The binder covers a largely hydrophobic surface on a bacterial amidohydrolase-related domain-containing protein, formed by the N-terminal helix, the edge of a β-strand and part of a second helix. Structures and binding outcomes alike come from a prediction model, and none has been measured.

Target sequence: MKSDALLAGLKLIGSKGLSFDLQLIPGLIPATCEILQDVPNTKVALCHAGSPHDRSVSGLKDFSRSIAGLANLKNVTCKLSGLGMFDHNWTPESITPIVDTCLNQFGENRCMFGSNFPVDSLYSNYSKLVKSYKDIIPDDCHLSVFYSVAKHFYFDKV

Starting design, a 63-residue minibinder: MIFLRLLKFVIKKAKNGIIVLAFYFDSDDDDDKDPIIMVTQPMPDTEENREILKEIAKAFMKS

Folding the sequences together gives this model.
Amino acid sequence: MKSDALLAGLKLIGSKGLSFDLQLIPGLIPATCEILQDVPNTKVALCHAGSPHDRSVSGLKDFSRSIAGLANLKNVTCKLSGLGMFDHNWTPESITPIVDTCLNQFGENRCMFGSNFPVDSLYSNYSKLVKSYKDIIPDDCHLSVFYSVAKHFYFDKV
Amino acid sequence: MIFLRLLKFVIKKAKNGIIVLAFYFDSDDDDDKDPIIMVTQPMPDTEENREILKEIAKAFMKS
């Protein structure tokens, strides 16, 4: 929907100096890109890297195409969260292509690690998940992804 | 053109005196799929901040 109410609400969030977290399914990414183009001054955190549930070769290719539109929007930051939510049998290897795609598309300065906020984390083993992200993400990106991007996104003035 | 329908909104109180405003939208089709969820950044639970969240919610309800 591109109603005046939707755009007014999203713009008002930004005018108050606030950001919002966005959770959606991949099929809605194109429409969301169209909406967000009209709200460039409101910061958006994309939850769960856009919820890529299809981890096959073709699914990862479709994911990469879909997320590129959001990555072109400078007000969108990718939140590396919830990737184990759709597959309890996840491994570091199974999420590596997703994490690599996000780092490549958004850059280390627009990727941040995050829990599933405001809902309590659905992860049963938070420490194991954090270790896996540290192993996957290049060491020279750690300060950005685990600290600086989130600090800037949530606490620094635009 | 895709039509997003506001399903509900709620001001949620988290631990340590933090509030957020959550919005839930779906598409206008018959499909009962997962909604689009938007959540404002966390802020201290104060009367001033609650009024800000209420103002935002009003903006989403007007057409």
């Amino acid at each position: 929907m591109k109603s005046d109410a939707l755009l007014a609400g999203l713009k008002l969030i930004g005018s108050k100096g606030l950001s919002f977290d966005l959770q959606l399914i991949p099929g809605l990414i194109p429409a969301t890109c169209e909406i967000l183009q009209d709200v460039p001054n409101t910061k958006v955190a994309l939850c769960h890297a856009g919820s890529p549930h299809d981890r096959s070769v073709s699914g990862l290719k479709d994911f990469s195409r879909s997320i590129a539109g959001l990555a072109n929007l400078k007000n969108v930051t990718c939140k590396l969260s919830g990737l184990g939510m759709f597959d309890h049998n996840w491994t570091p290897e199974s999420i590596t292509p997703i994490v690599d795609t996000c780092l490549n598309q958004f850059g280390e300065n627009r990727c941040m690690f995050g829990s599933n906020f405001p809902v309590d984390s659905l992860y049963s083993n938070y420490s194991k998940l954090v270790k896996s992200y540290k192993d996957i993400i290049p060491d020279d990106c750690h300060l950005s992804v685990f600290y600086s991007v989130a600090k800037h996104f949530y606490f620094d003035k635009v | 053109m895709i039509f997003l329908r506001l399903l509900k909104f709620v001001i949620k109180k988290a631990k340590n005196g933090i509030i957020v405003l959550a919005f839930y939208f779906d598409s206008d089709d018959d499909d009962d799929k997962d909604p689009i969820i938007m959540v404002t950044q966390p802020m201290p639970d104060t009367e001033e901040n609650r009024e800000i969240l209420k103002e935002i919610a009003k903006a989403f309800m007007k057409s």

The binder's third strand pairs with the target's exposed strand, through backbone hydrogen bonds from binder Ile37, Val39 and Gln41 to target Gln23, Asp21 and Ser19. The binder's helix lies against the target helix that carries Leu6, Gly9, Leu10, Leu12, Ile13 and Lys16. Each round mutates the incumbent, the best design so far, and is judged against it.

Round 1 tests Phe60→Tyr in the binder's helix, where the phenylalanine rests on target Leu6, Gly9, Leu10 and Ile13. The mutation makes a far poorer predicted binder, and the starting design stays. The variant cannot be placed on the target with confidence, so its contacts are unknown. The nonpolar site may lack room for the added hydroxyl.

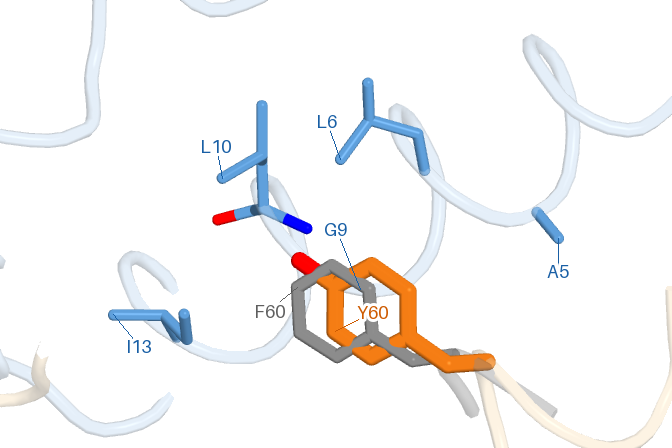
Phe60→Tyr beside target Leu6, Gly9, Leu10 and Ile13, with the old side chain in gray, the new one in orange and target residues in blue. Throughout, dashed lines are the polar contacts of just the one model drawn; a bond that most other predictions lack is treated as absent in the text.

Round 2 tests Val20→Phe + Phe60→Met. Binder Val20, on the second strand, has no persistent target contact, while Phe60 occupies the helical site just described. The computed outcome is flat for binding, and neither mutation is kept. Phe20 also makes no lasting contact. Met60 retains target Leu6, Gly9 and Leu10, and binder Thr40 picks up Ile13, suggesting that a flexible hydrophobic chain can stand in for the ring.

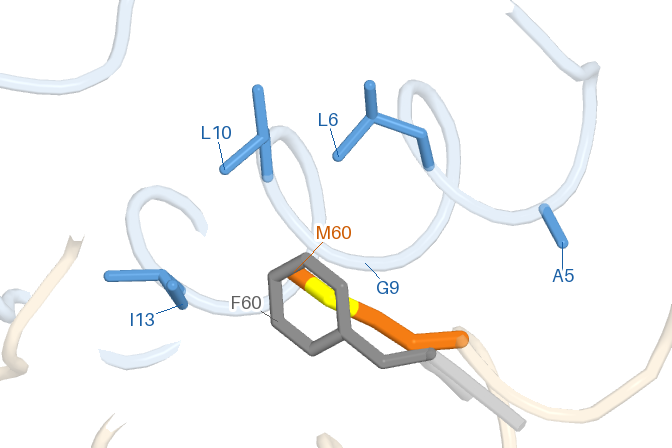
Phe60→Met with target Leu6, Gly9, Leu10 and Ile13.

Round 3 considers Phe60→Ala, which removes the ring from the same site. Predicted affinity is neither raised nor lowered, so Phe60 stays. Alanine only grazes target Ala5, Leu6 and Gly9. Binder Thr40 again meets Ile13, and Gln41 loses its packing on target Tyr154. Despite its extensive contacts, the ring appears dispensable.

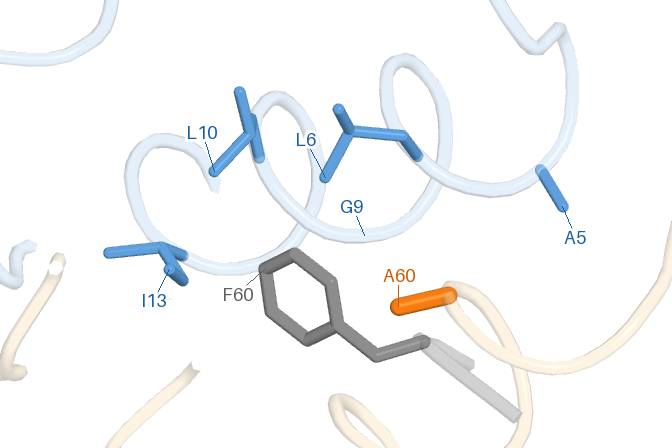
Phe60→Ala with target Ala5, Leu6, Gly9, Leu10 and Ile13.

Round 4 tests Leu4→Phe on the binder's first strand, where the leucine touches target Leu6 and Ile35. In a word, the prediction is better, and this variant becomes the incumbent. Phe4 lies against target Ala31, Thr32 and Ile35. The broader ring probably covers more of the second helix's nonpolar face.

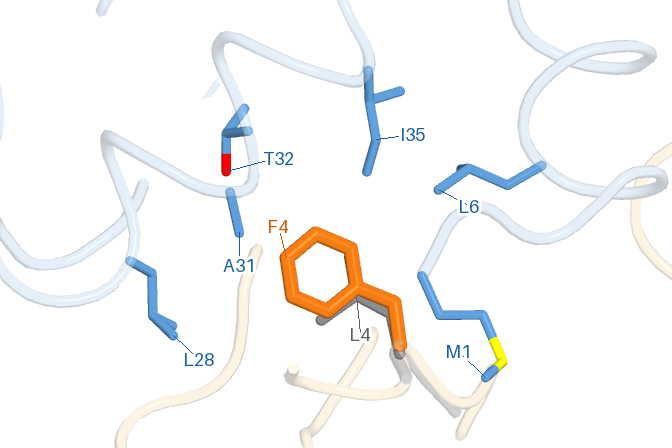
Leu4→Phe with target Leu6, Leu28, Ala31, Thr32 and Ile35.

Round 5 tests Ile36→Met + Gln41→Ser, at either end of the binder's pairing strand. Ile36 contacts target Leu24 and Leu28, while Gln41 leans on Leu18 and Tyr154 and hydrogen-bonds to Ser19. The modelled interaction gains strength, and both mutations are carried forward. Met36 contacts target Leu22 and Leu24, and binder Phe4 now reaches Leu28. Ser41 keeps the bonds to the Ser19 backbone while giving up Leu18 and Tyr154. The unbranched methionine may fit better among the leucines, but neither mutation can be credited separately.

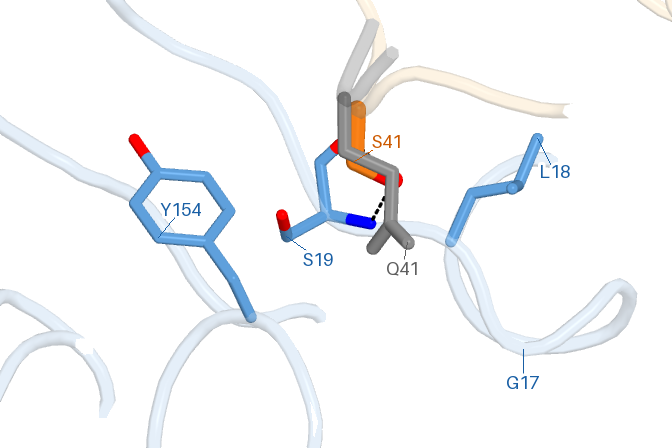
Gln41→Ser with target Leu18, Ser19 and Tyr154.

Round 6 tests Val39→His in the pairing strand, where the valine forms a backbone hydrogen bond with target Asp21. The result is predicted to be a poorer binder and is discarded. His39 keeps the bond and adds packing on Asp21, while binder Phe4 and Phe25 lose contact with target Met1. These contacts offer no clear explanation, though histidine's lower preference for β-strands could contribute.

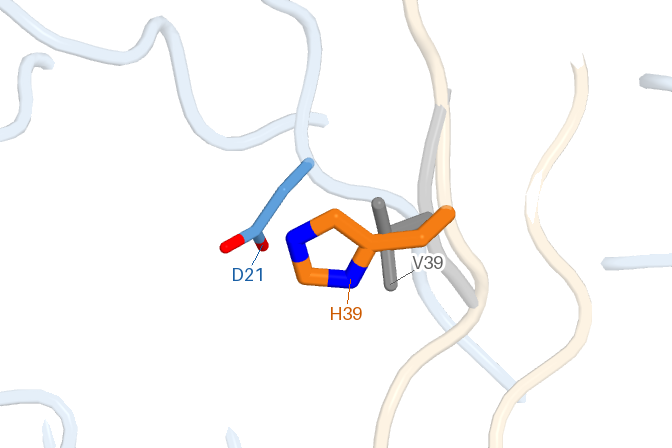
Val39→His with target Asp21.

Round 7 tests Leu53→Met in the binder's helix, at a residue that only brushes target Leu18. Computed binding is level with the incumbent, which stands. Met53 has no lasting target contact, binder Asp32 meets target Leu28, and Phe4 loses its backbone bond to target Met1. Position 53 seems peripheral to the interface.

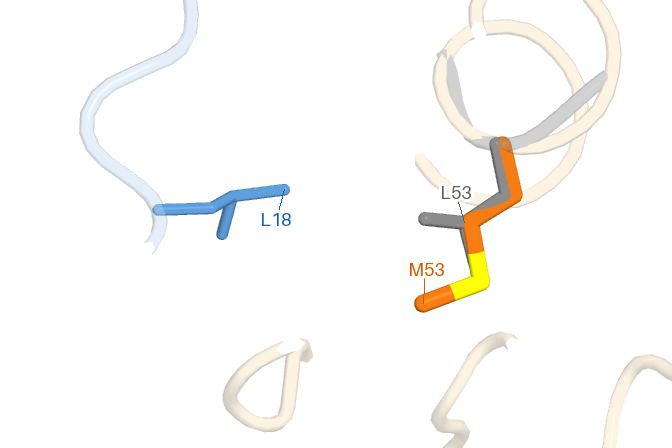
Leu53→Met with target Leu18.

Round 8 considers Asp34→Pro, in the binder loop before the pairing strand, where the aspartate rests on target Ile25. Expected affinity neither rises nor falls, and Asp34 is retained. Proline touches the same residue, now joined by binder Lys33. The contact apparently does not depend on the aspartate's charge.

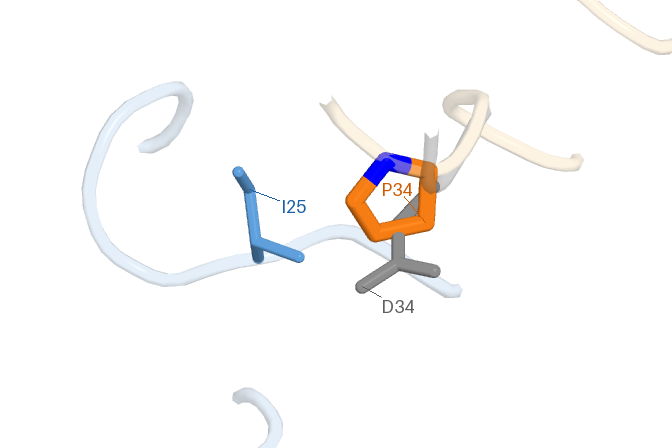
Asp34→Pro with target Ile25.

Round 9 tests Ala59→Val in the binder's helix, where the alanine lightly touches target Ala5, Gly9 and Leu12. The prediction is best summed up as neutral, and the mutation is dropped. Val59 packs against target Ala8, Gly9 and Leu12, and binder Phe3 meets target Met1. The extra contact may be too exposed to count for much.

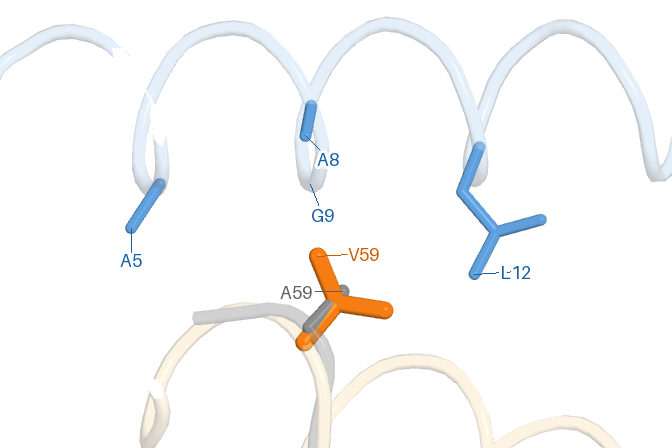
Ala59→Val with target Ala5, Ala8, Gly9 and Leu12.

Round 10 tests Phe60→Trp. In the incumbent, the phenylalanine touches target Met1 as well as Leu6, Gly9, Leu10 and Ile13. The predicted interaction loses a great deal of strength, and Phe60 stays. Tryptophan nevertheless keeps all these contacts and adds hydrogen bonding to the backbone of target Ala5 and Leu6. Taken with tyrosine, methionine and alanine, this suggests that the site tolerates smaller nonpolar residues but resists larger rings bearing a polar group.

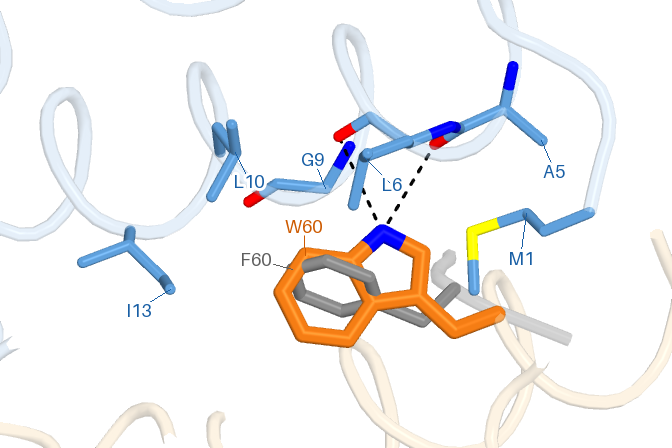
Phe60→Trp with target Met1, Ala5, Leu6, Gly9, Leu10 and Ile13.

Round 11 tests Phe3→Pro in the binder's N-terminal loop, where the ring skims target Met1 and Lys2. The variant is predicted to be an equivalent binder and is not adopted. Pro3 moves onto target Leu28 and Ala31, binder Ile2 gains Ser3 and Leu6, and binder Pro35 forms a backbone bond with Ile25. Meanwhile, binder Phe4, Asp34 and Met38 lose target Ala31, Ile25 and Leu22, respectively. The gains and losses plausibly cancel.

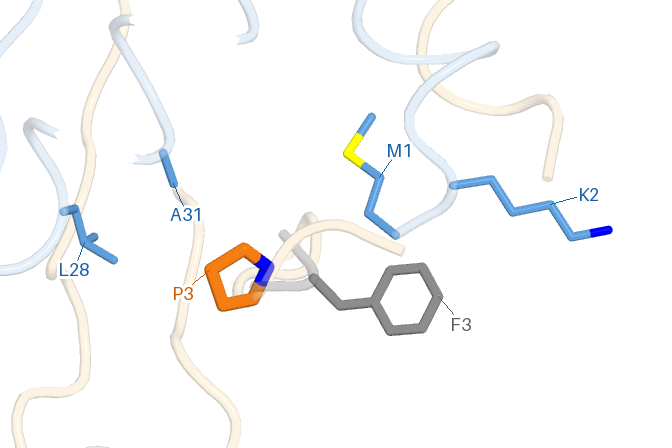
Phe3→Pro with target Met1, Lys2, Leu28 and Ala31.

Round 12 tests Asp30→Glu, at a binder loop position with no persistent target contact. The computed outcome is again flat, leaving the incumbent in place. Glu30 makes no lasting contact either, and target Ile25 exchanges binder Asp34 for Pro35. Little change is to be expected from a conservative mutation away from the interface.

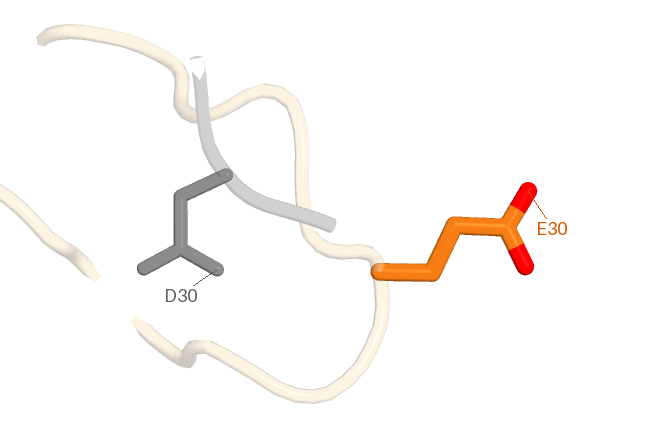
Asp30→Glu, with the old binder superimposed on the new pose and no target residue near enough to draw.

Round 13 considers Ala59→Val + Ser63→Asn. Binder Ala59 has only light contact with target Ala5, Gly9 and Leu12, and the C-terminal Ser63 has no regular partner. Predicted affinity is essentially unchanged, and neither mutation is kept. Val59 repeats its packing on target Ala8, Gly9 and Leu12, while Asn63 just reaches Lys2. Since valine alone is also neutral, the asparagine seems to add little.

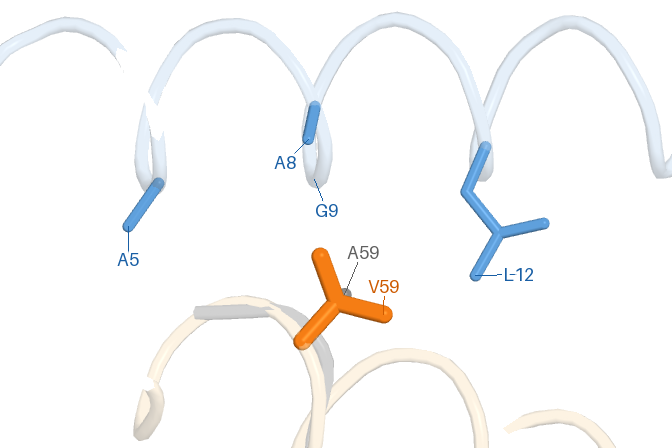
Ala59→Val, here combined with Ser63→Asn, beside target Ala5, Ala8, Gly9 and Leu12.

Round 14 tests Ile52→Tyr in the binder's helix, where the isoleucine packs against target Lys16. The prediction, in a word, is worse, so Ile52 remains. Tyrosine hardly touches Lys16. Binder Met38, Thr40 and Met43 lose target Leu22, Ile13 and Leu18, respectively, although binder Phe3, Ile56 and Ser63 gain contacts. The larger side chain may shift the binder and loosen packing along its strand.

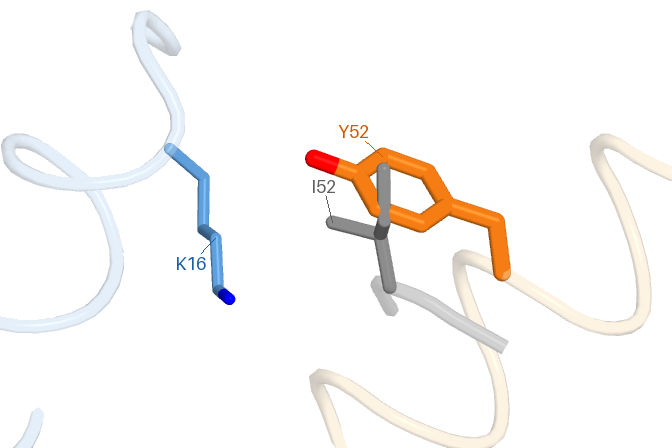
Ile52→Tyr with target Lys16.

Round 15 tests Ile52→Arg, replacing the same contact with target Lys16. The modelled interaction is much weaker than the incumbent's, and the mutation is rejected. Arg52 hydrogen-bonds to the Lys16 backbone, and binder Glu55 and Ile56 pack against that lysine, but Met38 and Thr40 again lose Leu22 and Ile13. A compact hydrophobe probably suits the lysine's aliphatic stem better than either replacement, and arginine also brings a like charge.

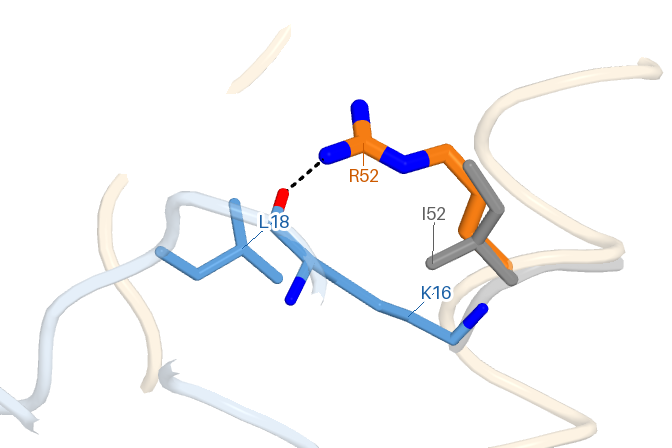
Ile52→Arg with target Lys16 and Leu18.

Round 16 tests Met38→Val in the pairing strand, where the methionine contacts target Leu10, Phe20 and Leu22. This yields a better predicted binder, which becomes the incumbent. Val38 keeps Leu10 and Phe20 but leaves Leu22. Binder Met36 gains target Leu6, while Phe4 and Phe25 release target Met1. A short, β-branched residue may stabilize the strand and let its neighbors settle closer to the target.

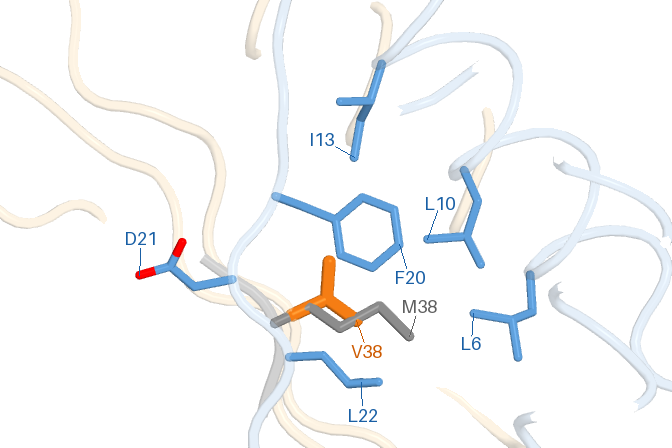
Met38→Val with target Leu6, Leu10, Ile13, Phe20 and Leu22.

Round 17 tests Val38→Ala + Glu55→Arg. Binder Val38 sits against target Leu10 and Phe20, while Glu55, in the helix, packs on Leu12 and forms a salt bridge with Lys16. The computed outcome is strongly negative for binding, and both mutations are discarded. Ala38 only grazes target Phe20, Asp21 and Leu22, and Arg55 places a positive charge near Lys16. Binder Phe4, Phe25 and Phe60 regain target Met1. Lost packing and charge repulsion are both plausible causes, and this round cannot separate them.

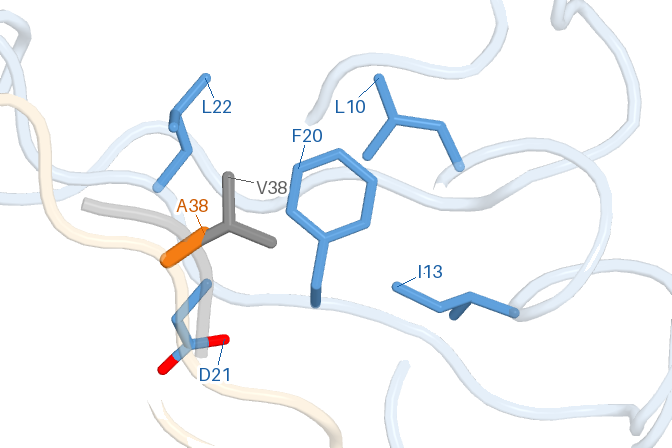
Val38→Ala with target Leu10, Ile13, Phe20, Asp21 and Leu22.

The best design overall comes from round 16 and carries Leu4→Phe + Ile36→Met + Met38→Val + Gln41→Ser. It is predicted to bind far better than the starting design, with a confidently modelled interface.

Final design: MIFFRLLKFVIKKAKNGIIVLAFYFDSDDDDDKDPMIVVTSPMPDTEENREILKEIAKAFMKS

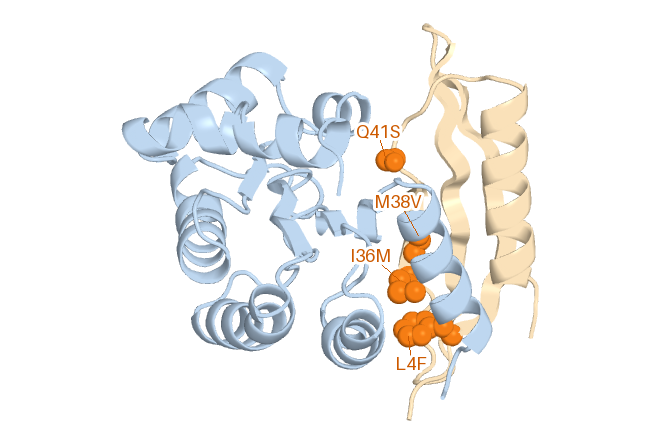
The final complex, with the target in pale blue, the binder in pale orange and side chains that differ from the start as orange spheres.

On this target, the predictions favor a binder that pairs its backbone with Ser19, Asp21 and Gln23 and covers the adjoining hydrophobic surface with well-sized side chains. They favor phenylalanine at binder position 4, against target Leu6, Leu28, Ala31 and Ile35, and valine at 38, against Leu10 and Phe20. Methionine at 36 and serine at 41 are favored as a pair, and valine is preferred to histidine at 39.

Along the binder's helix, the predictions favor a compact hydrophobe at 52 beside target Lys16. They are consistent with keeping an acidic residue at 55, although that position is never mutated alone. Position 60 accepts phenylalanine or a smaller nonpolar residue. The choices to avoid are tyrosine or tryptophan at 60, tyrosine or arginine at 52, and alanine at 38 combined with arginine at 55. The mutations tried at the interface's margins leave predicted binding about the same, even where they add contacts.